Biochemist: The target is a MaoC-like domain-containing protein from Bacillaceae, and the binder is an 88-residue minibinder.

Target sequence: MISFYEEMEIEITEHLVKQYAAVSGDTNPIHLLKAAANQAGFPIQVAHGMLSMAMGAKIISPLLLNGWMLSNYKMTFSSPLFVYDILRLKTEMVTQTNQRISLKAIGENQHRDRVVCGKIEFRNE

Starting binder: RRVRVTITARFESREAMEAAMESAAEVLQGNPNAAEELKAKIRKLREKGIPVVFFEGLHRSEASGDVSGGVEKTVESDDPDDPLADLF

Structure prediction before any mutation:
Amino acid sequence: MISFYEEMEIEITEHLVKQYAAVSGDTNPIHLLKAAANQAGFPIQVAHGMLSMAMGAKIISPLLLNGWMLSNYKMTFSSPLFVYDILRLKTEMVTQTNQRISLKAIGENQHRDRVVCGKIEFRNE
Amino acid sequence: RRVRVTITARFESREAMEAAMESAAEVLQGNPNAAEELKAKIRKLREKGIPVVFFEGLHRSEASGDVSGGVEKTVESDDPDDPLADLF
Repeated sequence: MISFYEEMEIEITEHLVKQYAAVSGDTNPIHLLKAAANQAGFPIQVAHGMLSMAMGAKIISPLLLNGWMLSNYKMTFSSPLFVYDILRLKTEMVTQTNQRISLKAIGENQHRDRVVCGKIEFRNE
Repeated sequence: RRVRVTITARFESREAMEAAMESAAEVLQGNPNAAEELKAKIRKLREKGIPVVFFEGLHRSEASGDVSGGVEKTVESDDPDDPLADLF
């Protein structure tokens, strides 16, 4: 039985948000233009949730290198993550069998506000 | 606030999982020229029926889930027009 604890910090930059928008095609102005974010009631542009998931996927690399297949990656967002925020993501193992691993994920911003929680599931083919 | 957005990405095959992970790593490198090359690569994978999960576009729907490729988005809100739902 093994223990899995990983932690990482991710800096949300304006460049990353623009690049993600260009690649994904999700060009909603609230991500790209401060004025649009202001009109929605936010002080600055907001990061895409899927960008946060893509950036956070790096935290599971050790399991992928050991042959596990990522089958389900689920995140529930409860607060916005802004350009220039730092996302601190932590994972810990919830269950492990020879065929499945399940991780719990928690993410906070630099002010220790909870932004996201999630569940990441793997299988062994 | 009052909005919770759940995004679920499901990977049907190791090929799709590997494509998504490689594409995410390339975006994180931040090379401006890489964006157009990655966009073209994702387009070719999509034409072959291999969705690159992290870069499939999403459209908000009511309380029901949005599905695009292997991605589902579920919004819980007491105001269905709340712009927070578009943030995630």

Where do they meet?

Structural biologist: The binder's first strand pairs with the target strand running from M69 to F77. Its helices and loops cover the neighbouring target helices, around Y20 and M53, and its C-terminus lies near target F42 and P80. All structures and binding effects here come from computer prediction, not from experiments.

Biochemist: Binder R14 rests on target M69 and hydrogen-bonds to the G67 backbone, while G30's backbone bonds to target H15. Does R14K/G30N leave predicted binding intact?

Structural biologist: Yes, essentially untouched, so we keep the start as the working design. Those hydrogen bonds go, but the backbone at binder V27 and Q29 now bonds to target Q19, perhaps compensating.

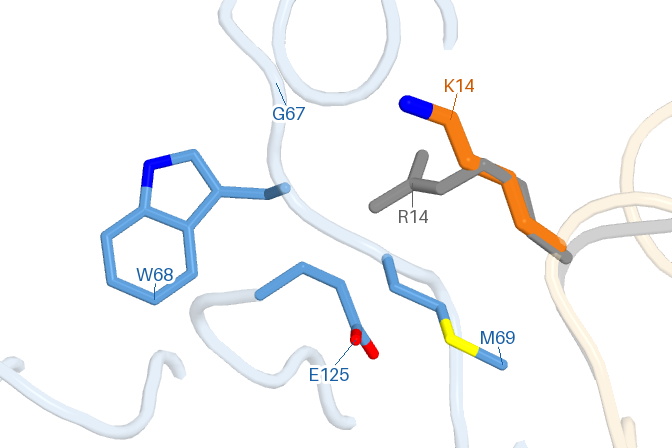
R14K near target G67, W68 and M69, with the old side chain gray, the new one orange and target residues blue. In every panel, a dashed line is a polar contact in that particular model; the text counts only contacts that most of the models share.

Biochemist: Binder V53 grazes target M50, and F55 lies against target Y20, V23 and S24. Is V53D/F55L a better binder than the working design?

Structural biologist: No, it's predicted to be poorer. D53 makes no lasting contact, L55 only brushes V23 and S24, and binder F54 loses its backbone bond to Y20. Leucine probably covers less of this patch, though the new charge may also cost something.

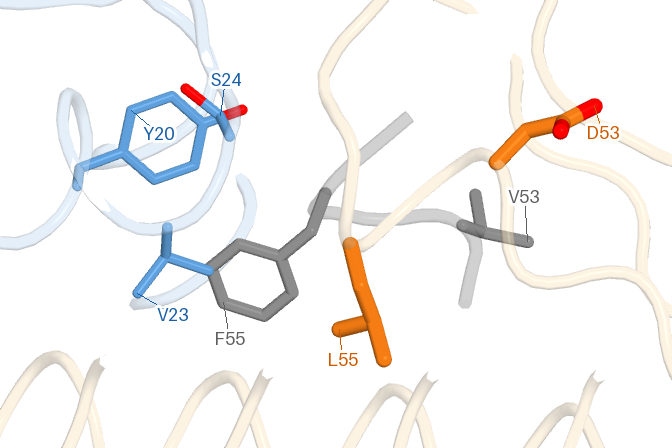
F55L and V53D, with target Y20, V23 and S24.

Biochemist: Binder L28 contacts target M55, K39 skims target A22 and V23, and L84 meets target F42. Is L28Y/K39G/L84F enhancing, neutral or detrimental?

Structural biologist: Detrimental, in the prediction. The binder shifts: Y28 leaves M55, F84 moves onto target F77 through P80, and binder M21 loses target A57 and L64. The larger rings may fit poorly, or glycine may loosen its helix.

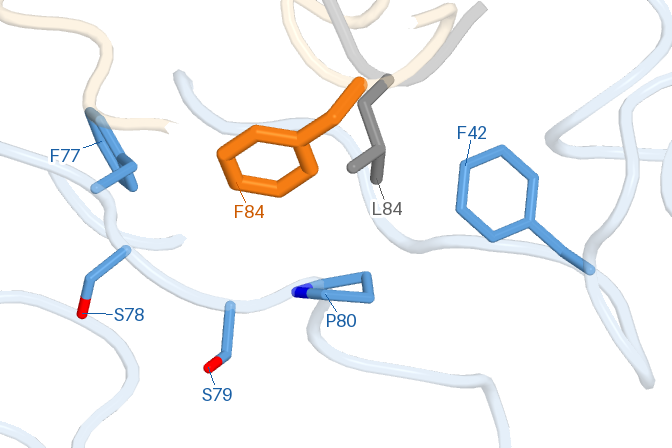
L84F with target F42, F77, S78, S79 and P80.

Biochemist: Binder I7 sits against target G49, M50, M53 and F77, and M21 against target A57 and L64. Does I7V/M21V outperform the working design?

Structural biologist: No, they're modelled to perform alike, so neither change is kept. V7 retains M53 and its backbone pairing with target M75, and V21 retains L64. Smaller hydrophobic residues seem tolerable here.

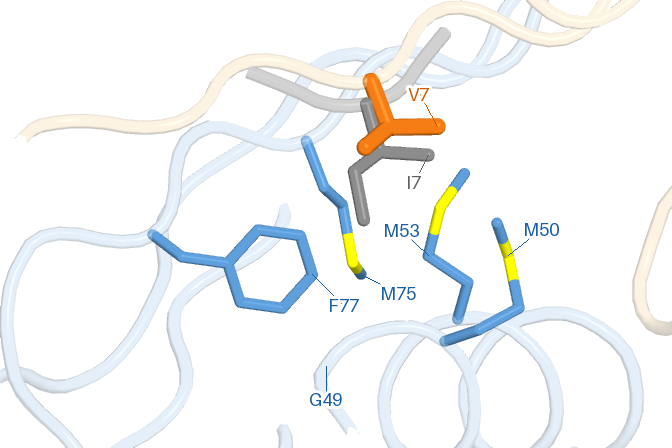
I7V with target G49, M50, M53, M75 and F77.

Biochemist: Binder A9 and F11 pair through their backbones with target Y73 and S71. F11 also contacts target L70, and L87 target I30 and F42. True or false: A9Q/F11P/L87M changes binding very little.

Structural biologist: False; predicted binding deteriorates. Q9 reaches target M53, and M87 moves to target V46 and P80. P11 loses the pairing with S71, a plausible cause, since proline has no backbone NH to donate.

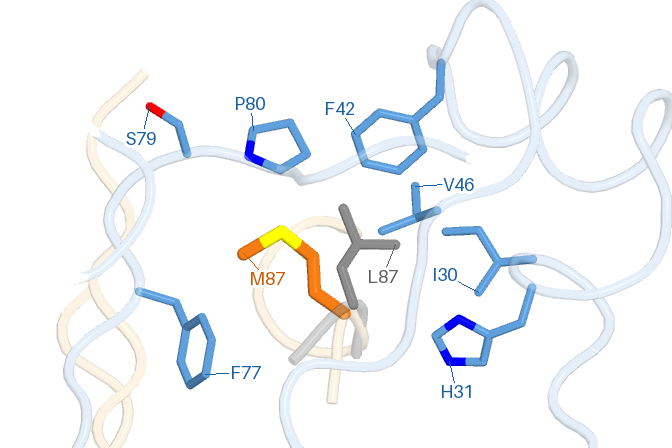
L87M with target I30, F42, V46 and P80.

Biochemist: Binder E12 lightly touches target M69 and R123, and F55 covers the Y20 patch. Would E12M/F55H hurt the binder's grip?

Structural biologist: Yes, it's expected to weaken greatly, and no reliable binding arrangement emerges. Histidine may be too polar for that patch, though E12M could contribute.

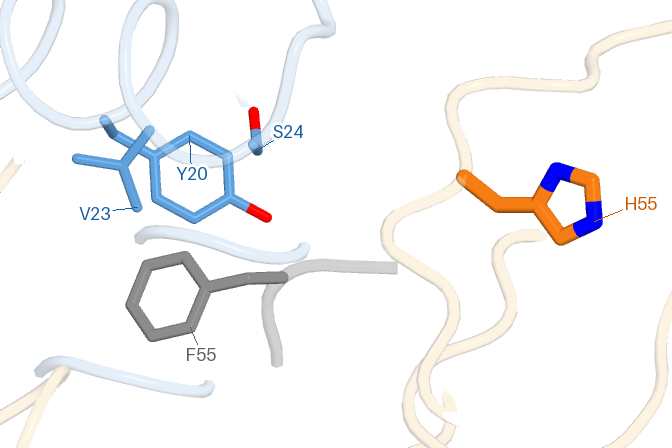
F55H laid onto the earlier design's pose, with target Y20, V23 and S24.

Biochemist: Binder F11 lies on target L70 and S71, and F88 on target F77, S79 and P80. Does F11H/F88M leave binding intact?

Structural biologist: No, predicted binding is severely impaired, and the binder can't be placed with confidence. These phenylalanines may secure opposite ends of the strand pairing, but I can't separate their effects.

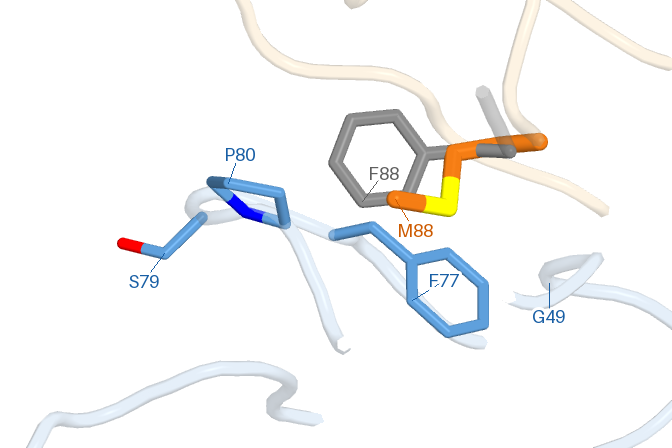
F88M with target G49, F77, S79 and P80.

Biochemist: Binder E12 grazes target M69 and R123, A25 has no stable contact, and V27 just reaches target L16, Q19 and V23. Is E12R/A25L/V27F the better binder?

Structural biologist: Yes, it's predicted to be better, and becomes the working design. L25 settles on target A57 and K58, and F27 on target L16, Q19, Y20 and L51, while R12 stays peripheral. The larger hydrophobic side chains probably fill unused space against the target helices.

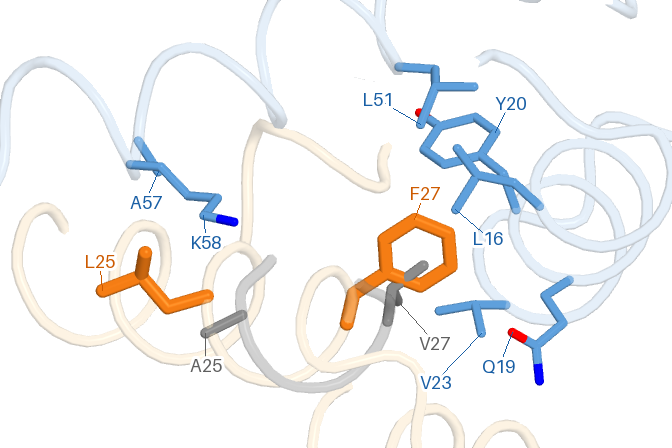
V27F and A25L with target L16, Q19, Y20, V23, L51, A57 and K58.

Biochemist: Binder R14 still meets target G67 and M69, and F55 target Y20, V23 and S24. How would you classify R14Q/F55M?

Structural biologist: As detrimental to computed affinity. Q14 loses the hydrogen bond, and M55 keeps Y20 and V23 but not S24. Losing that bond was tolerated earlier, so I suspect flexible methionine is a poor substitute for the flat ring.

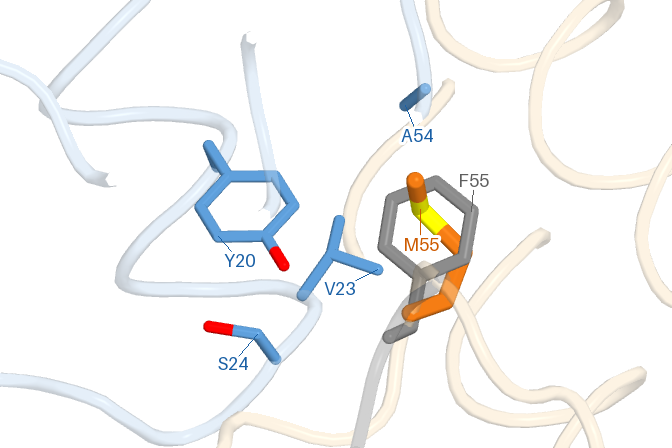
F55M with target Y20, V23, S24 and A54.

Biochemist: Binder A9 pairs with target Y73, R10 brushes target S71 and N72, and P83 has no consistent contact. Does A9K/R10W/P83N outperform the working design?

Structural biologist: No, it's predicted to underperform badly, with no dependable pose. Lysine at 9 would probably bury a charge near target M53, though the other changes could share the blame.

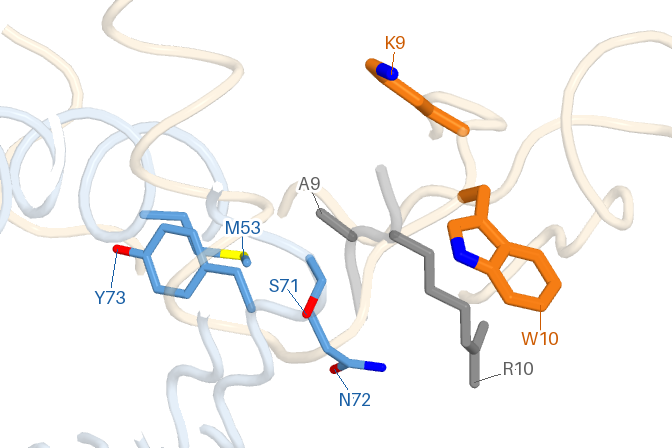
A9K and R10W laid onto the earlier design's pose, with target M53, S71, N72 and Y73.

Biochemist: Binder T6 touches target K74 and hydrogen-bonds to T76, R14 meets target G67 and M69, and F54 nestles among target M50, M53, A54 and Y73. True or false: T6L/R14W/F54Y makes little difference.

Structural biologist: False; modelled binding deteriorates sharply, leaving no trustworthy complex. Leucine lacks threonine's hydrogen-bonding hydroxyl, tryptophan is bulky, and tyrosine brings a hydroxyl into a greasy pocket. Any could be responsible.

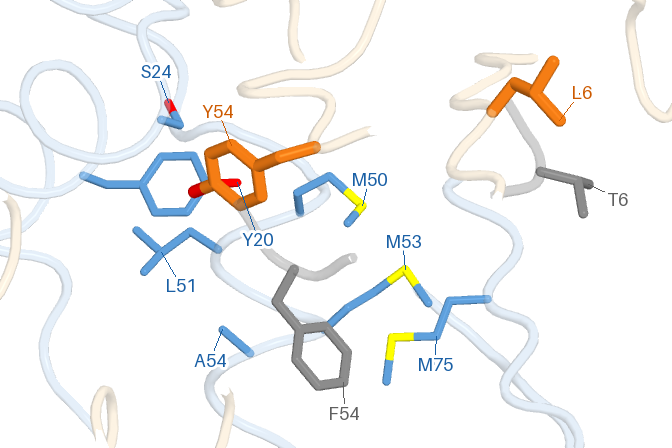
F54Y and T6L laid onto the earlier design's pose, with target Y20, M50, M53, A54 and M75.

Biochemist: Binder R10 skims target S71 and N72, and R14 bonds to target G67 and rests on M69. Would R10Y/R14L hurt the grip?

Structural biologist: No, it's predicted to improve it, and both changes join the working design. Y10 only skims the same residues, and L14 merely grazes M69, without the hydrogen bond. The contacts don't explain this gain.

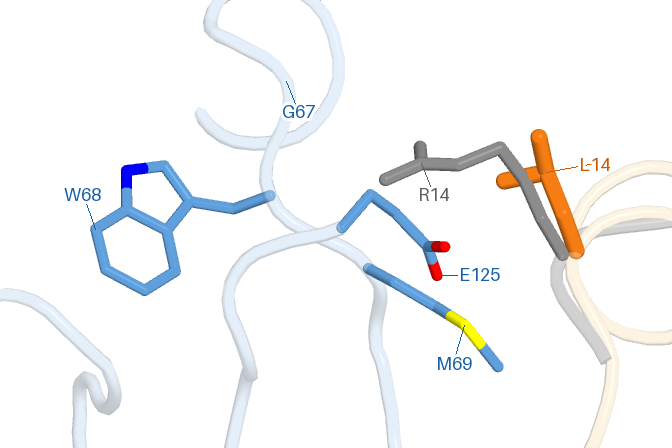
R14L with target G67, W68, M69 and E125.

Biochemist: Binder L14 grazes target M69, F54 contacts target M53, A54 and Y73, and L87 target I30 and F42. Does L14R/F54L/L87I leave binding intact?

Structural biologist: Yes, it's essentially unchanged in the prediction, so the working design stands. R14 regains its bond to G67, L54 keeps M53 and Y73, and I87 adds target V46. Both hydrophobic swaps may be conservative enough, or gains and losses may cancel.

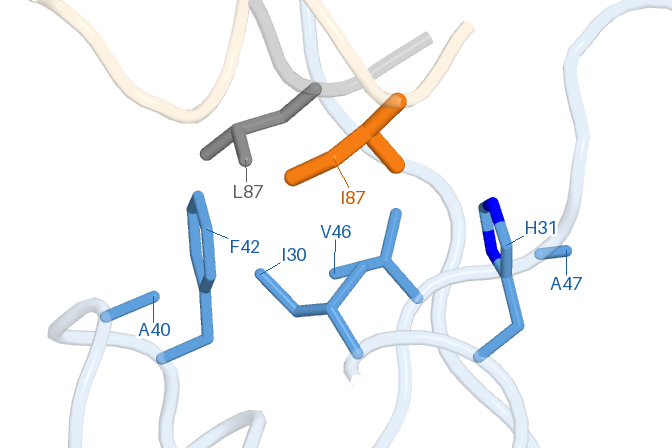
L87I with target I30, F42 and V46.

Biochemist: Binder I7 lies on target G49, M50, M53 and F77, A9 offers only backbone pairing to target Y73, and L87 touches target I30 and F42. Is I7V/A9I/L87I a better binder?

Structural biologist: Yes, it's computed to be better, and we carry it forward. V7 keeps M53, while I9 fits against M50, M53 and Y73, both still paired with the target strand. I87 moves onto target V46, G49 and F77, forming a backbone bond with G49. I7V and L87I each appeared in neutral designs, which suggests I9 filling hydrophobic space, but the changes may cooperate.

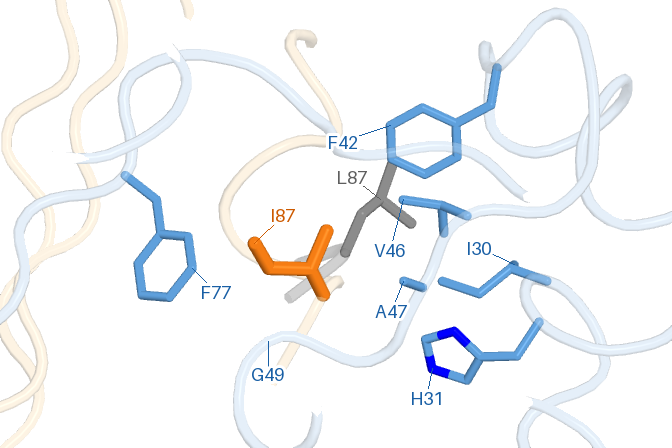
L87I with target I30, F42, V46, G49 and F77.

Biochemist: Binder L14 now rests on target M69, M17 on target L64, M69 and L70, and F54 on target M53, A54 and Y73. Is L14R/M17A/F54L enhancing, neutral or detrimental?

Structural biologist: Detrimental, by prediction. R14 bonds to G67 again, but A17 keeps only L70, and L54 loses Y73. L14R and F54L were tolerated together in an earlier background, so the gap left by trimming M17 is the likeliest cause.

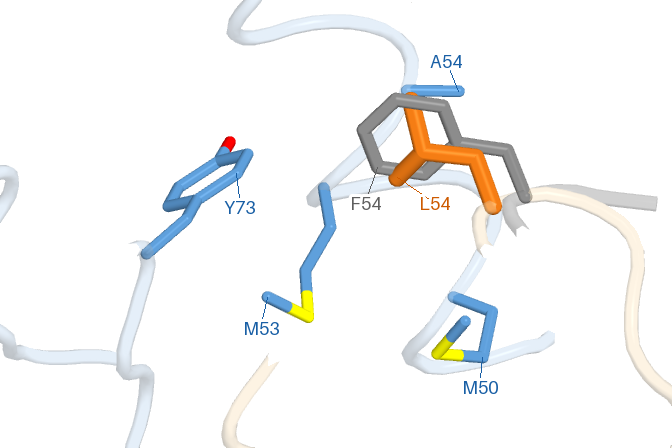
F54L with target M50, M53, A54 and Y73.

Biochemist: Binder F27 fits among target L16, Q19, Y20, V23 and L51, L38 contacts target V23, and V71 brushes target M50. Does F27W/L38Q/V71F outperform the working design?

Structural biologist: No, it's predicted to fall far short, with no credible docking. The larger rings may crowd the interface, and glutamine would replace a hydrophobic contact with a polar group.

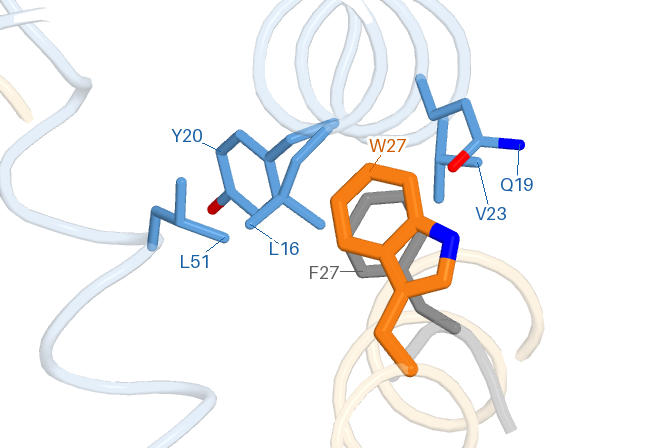
F27W with target L16, Q19, Y20, V23 and L51.

Biochemist: Binder V53 grazes target M50, while E62 and V67 make no sustained contact. True or false: V53A/E62A/V67P changes binding very little.

Structural biologist: False; predicted binding deteriorates greatly. These positions meet the target much as before, although binder P83 loses target G41, and L84 loses target S78 and S79. That hardly explains so large a drop; perhaps the binder's own loops are disturbed.

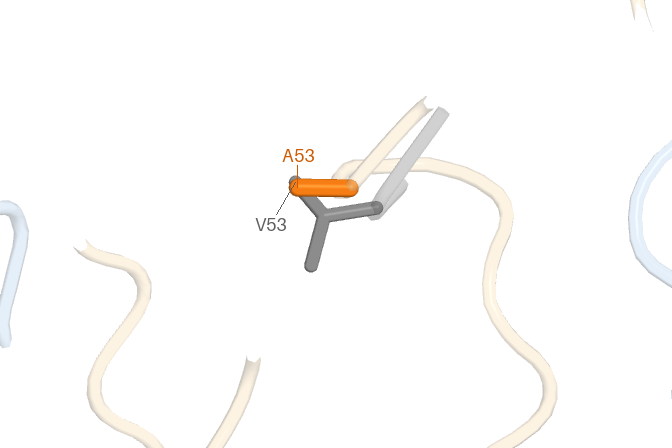
V53A, with no target residue close enough to be drawn.

Biochemist: Which design comes out best overall?

Structural biologist: The one carrying I7V/A9I/R10Y/E12R/R14L/A25L/V27F/L87I. Its interface is confidently modelled, and it's predicted to bind far better than the start.

Its sequence: RRVRVTVTIYFRSLEAMEAAMESALEFLQGNPNAAEELKAKIRKLREKGIPVVFFEGLHRSEASGDVSGGVEKTVESDDPDDPLADIF

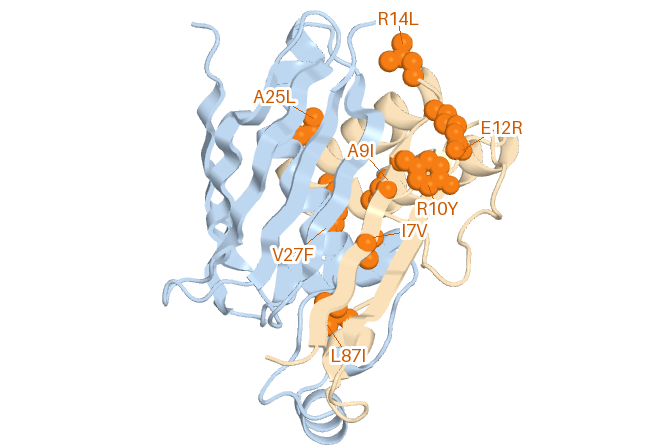
The whole final complex, with the target pale blue, the binder pale orange and side chains that differ from the start as orange spheres.

Biochemist: So what does this target want from a binder?

Structural biologist: The predictions favor a paired strand flanked by close hydrophobic packing. Binder positions 5, 7, 9 and 11 bond through their backbones to target F77, M75, Y73 and S71, with branched hydrophobic side chains at 7 and 9 and phenylalanine at 11.

Along the binder's first helix, they favor methionine at 17 against target L64 and L70, leucine at 25 against target A57 and K58, and phenylalanine at 27 against target Y20 and L51. Position 14 needs no hydrogen bond. Phenylalanine suits 55, on target Y20 and V23, and 54, beside target M53, where leucine is sometimes tolerated. Binder I87 and F88 complete the interface around target G49 and F77.

The predictions argue against proline in the pairing strand, polar or charged residues at 9, trimming 17, enlarging 27 to tryptophan and replacing F55, and they urge caution even in loops away from the target. Since the changes came in groups, each single-position preference remains an inference.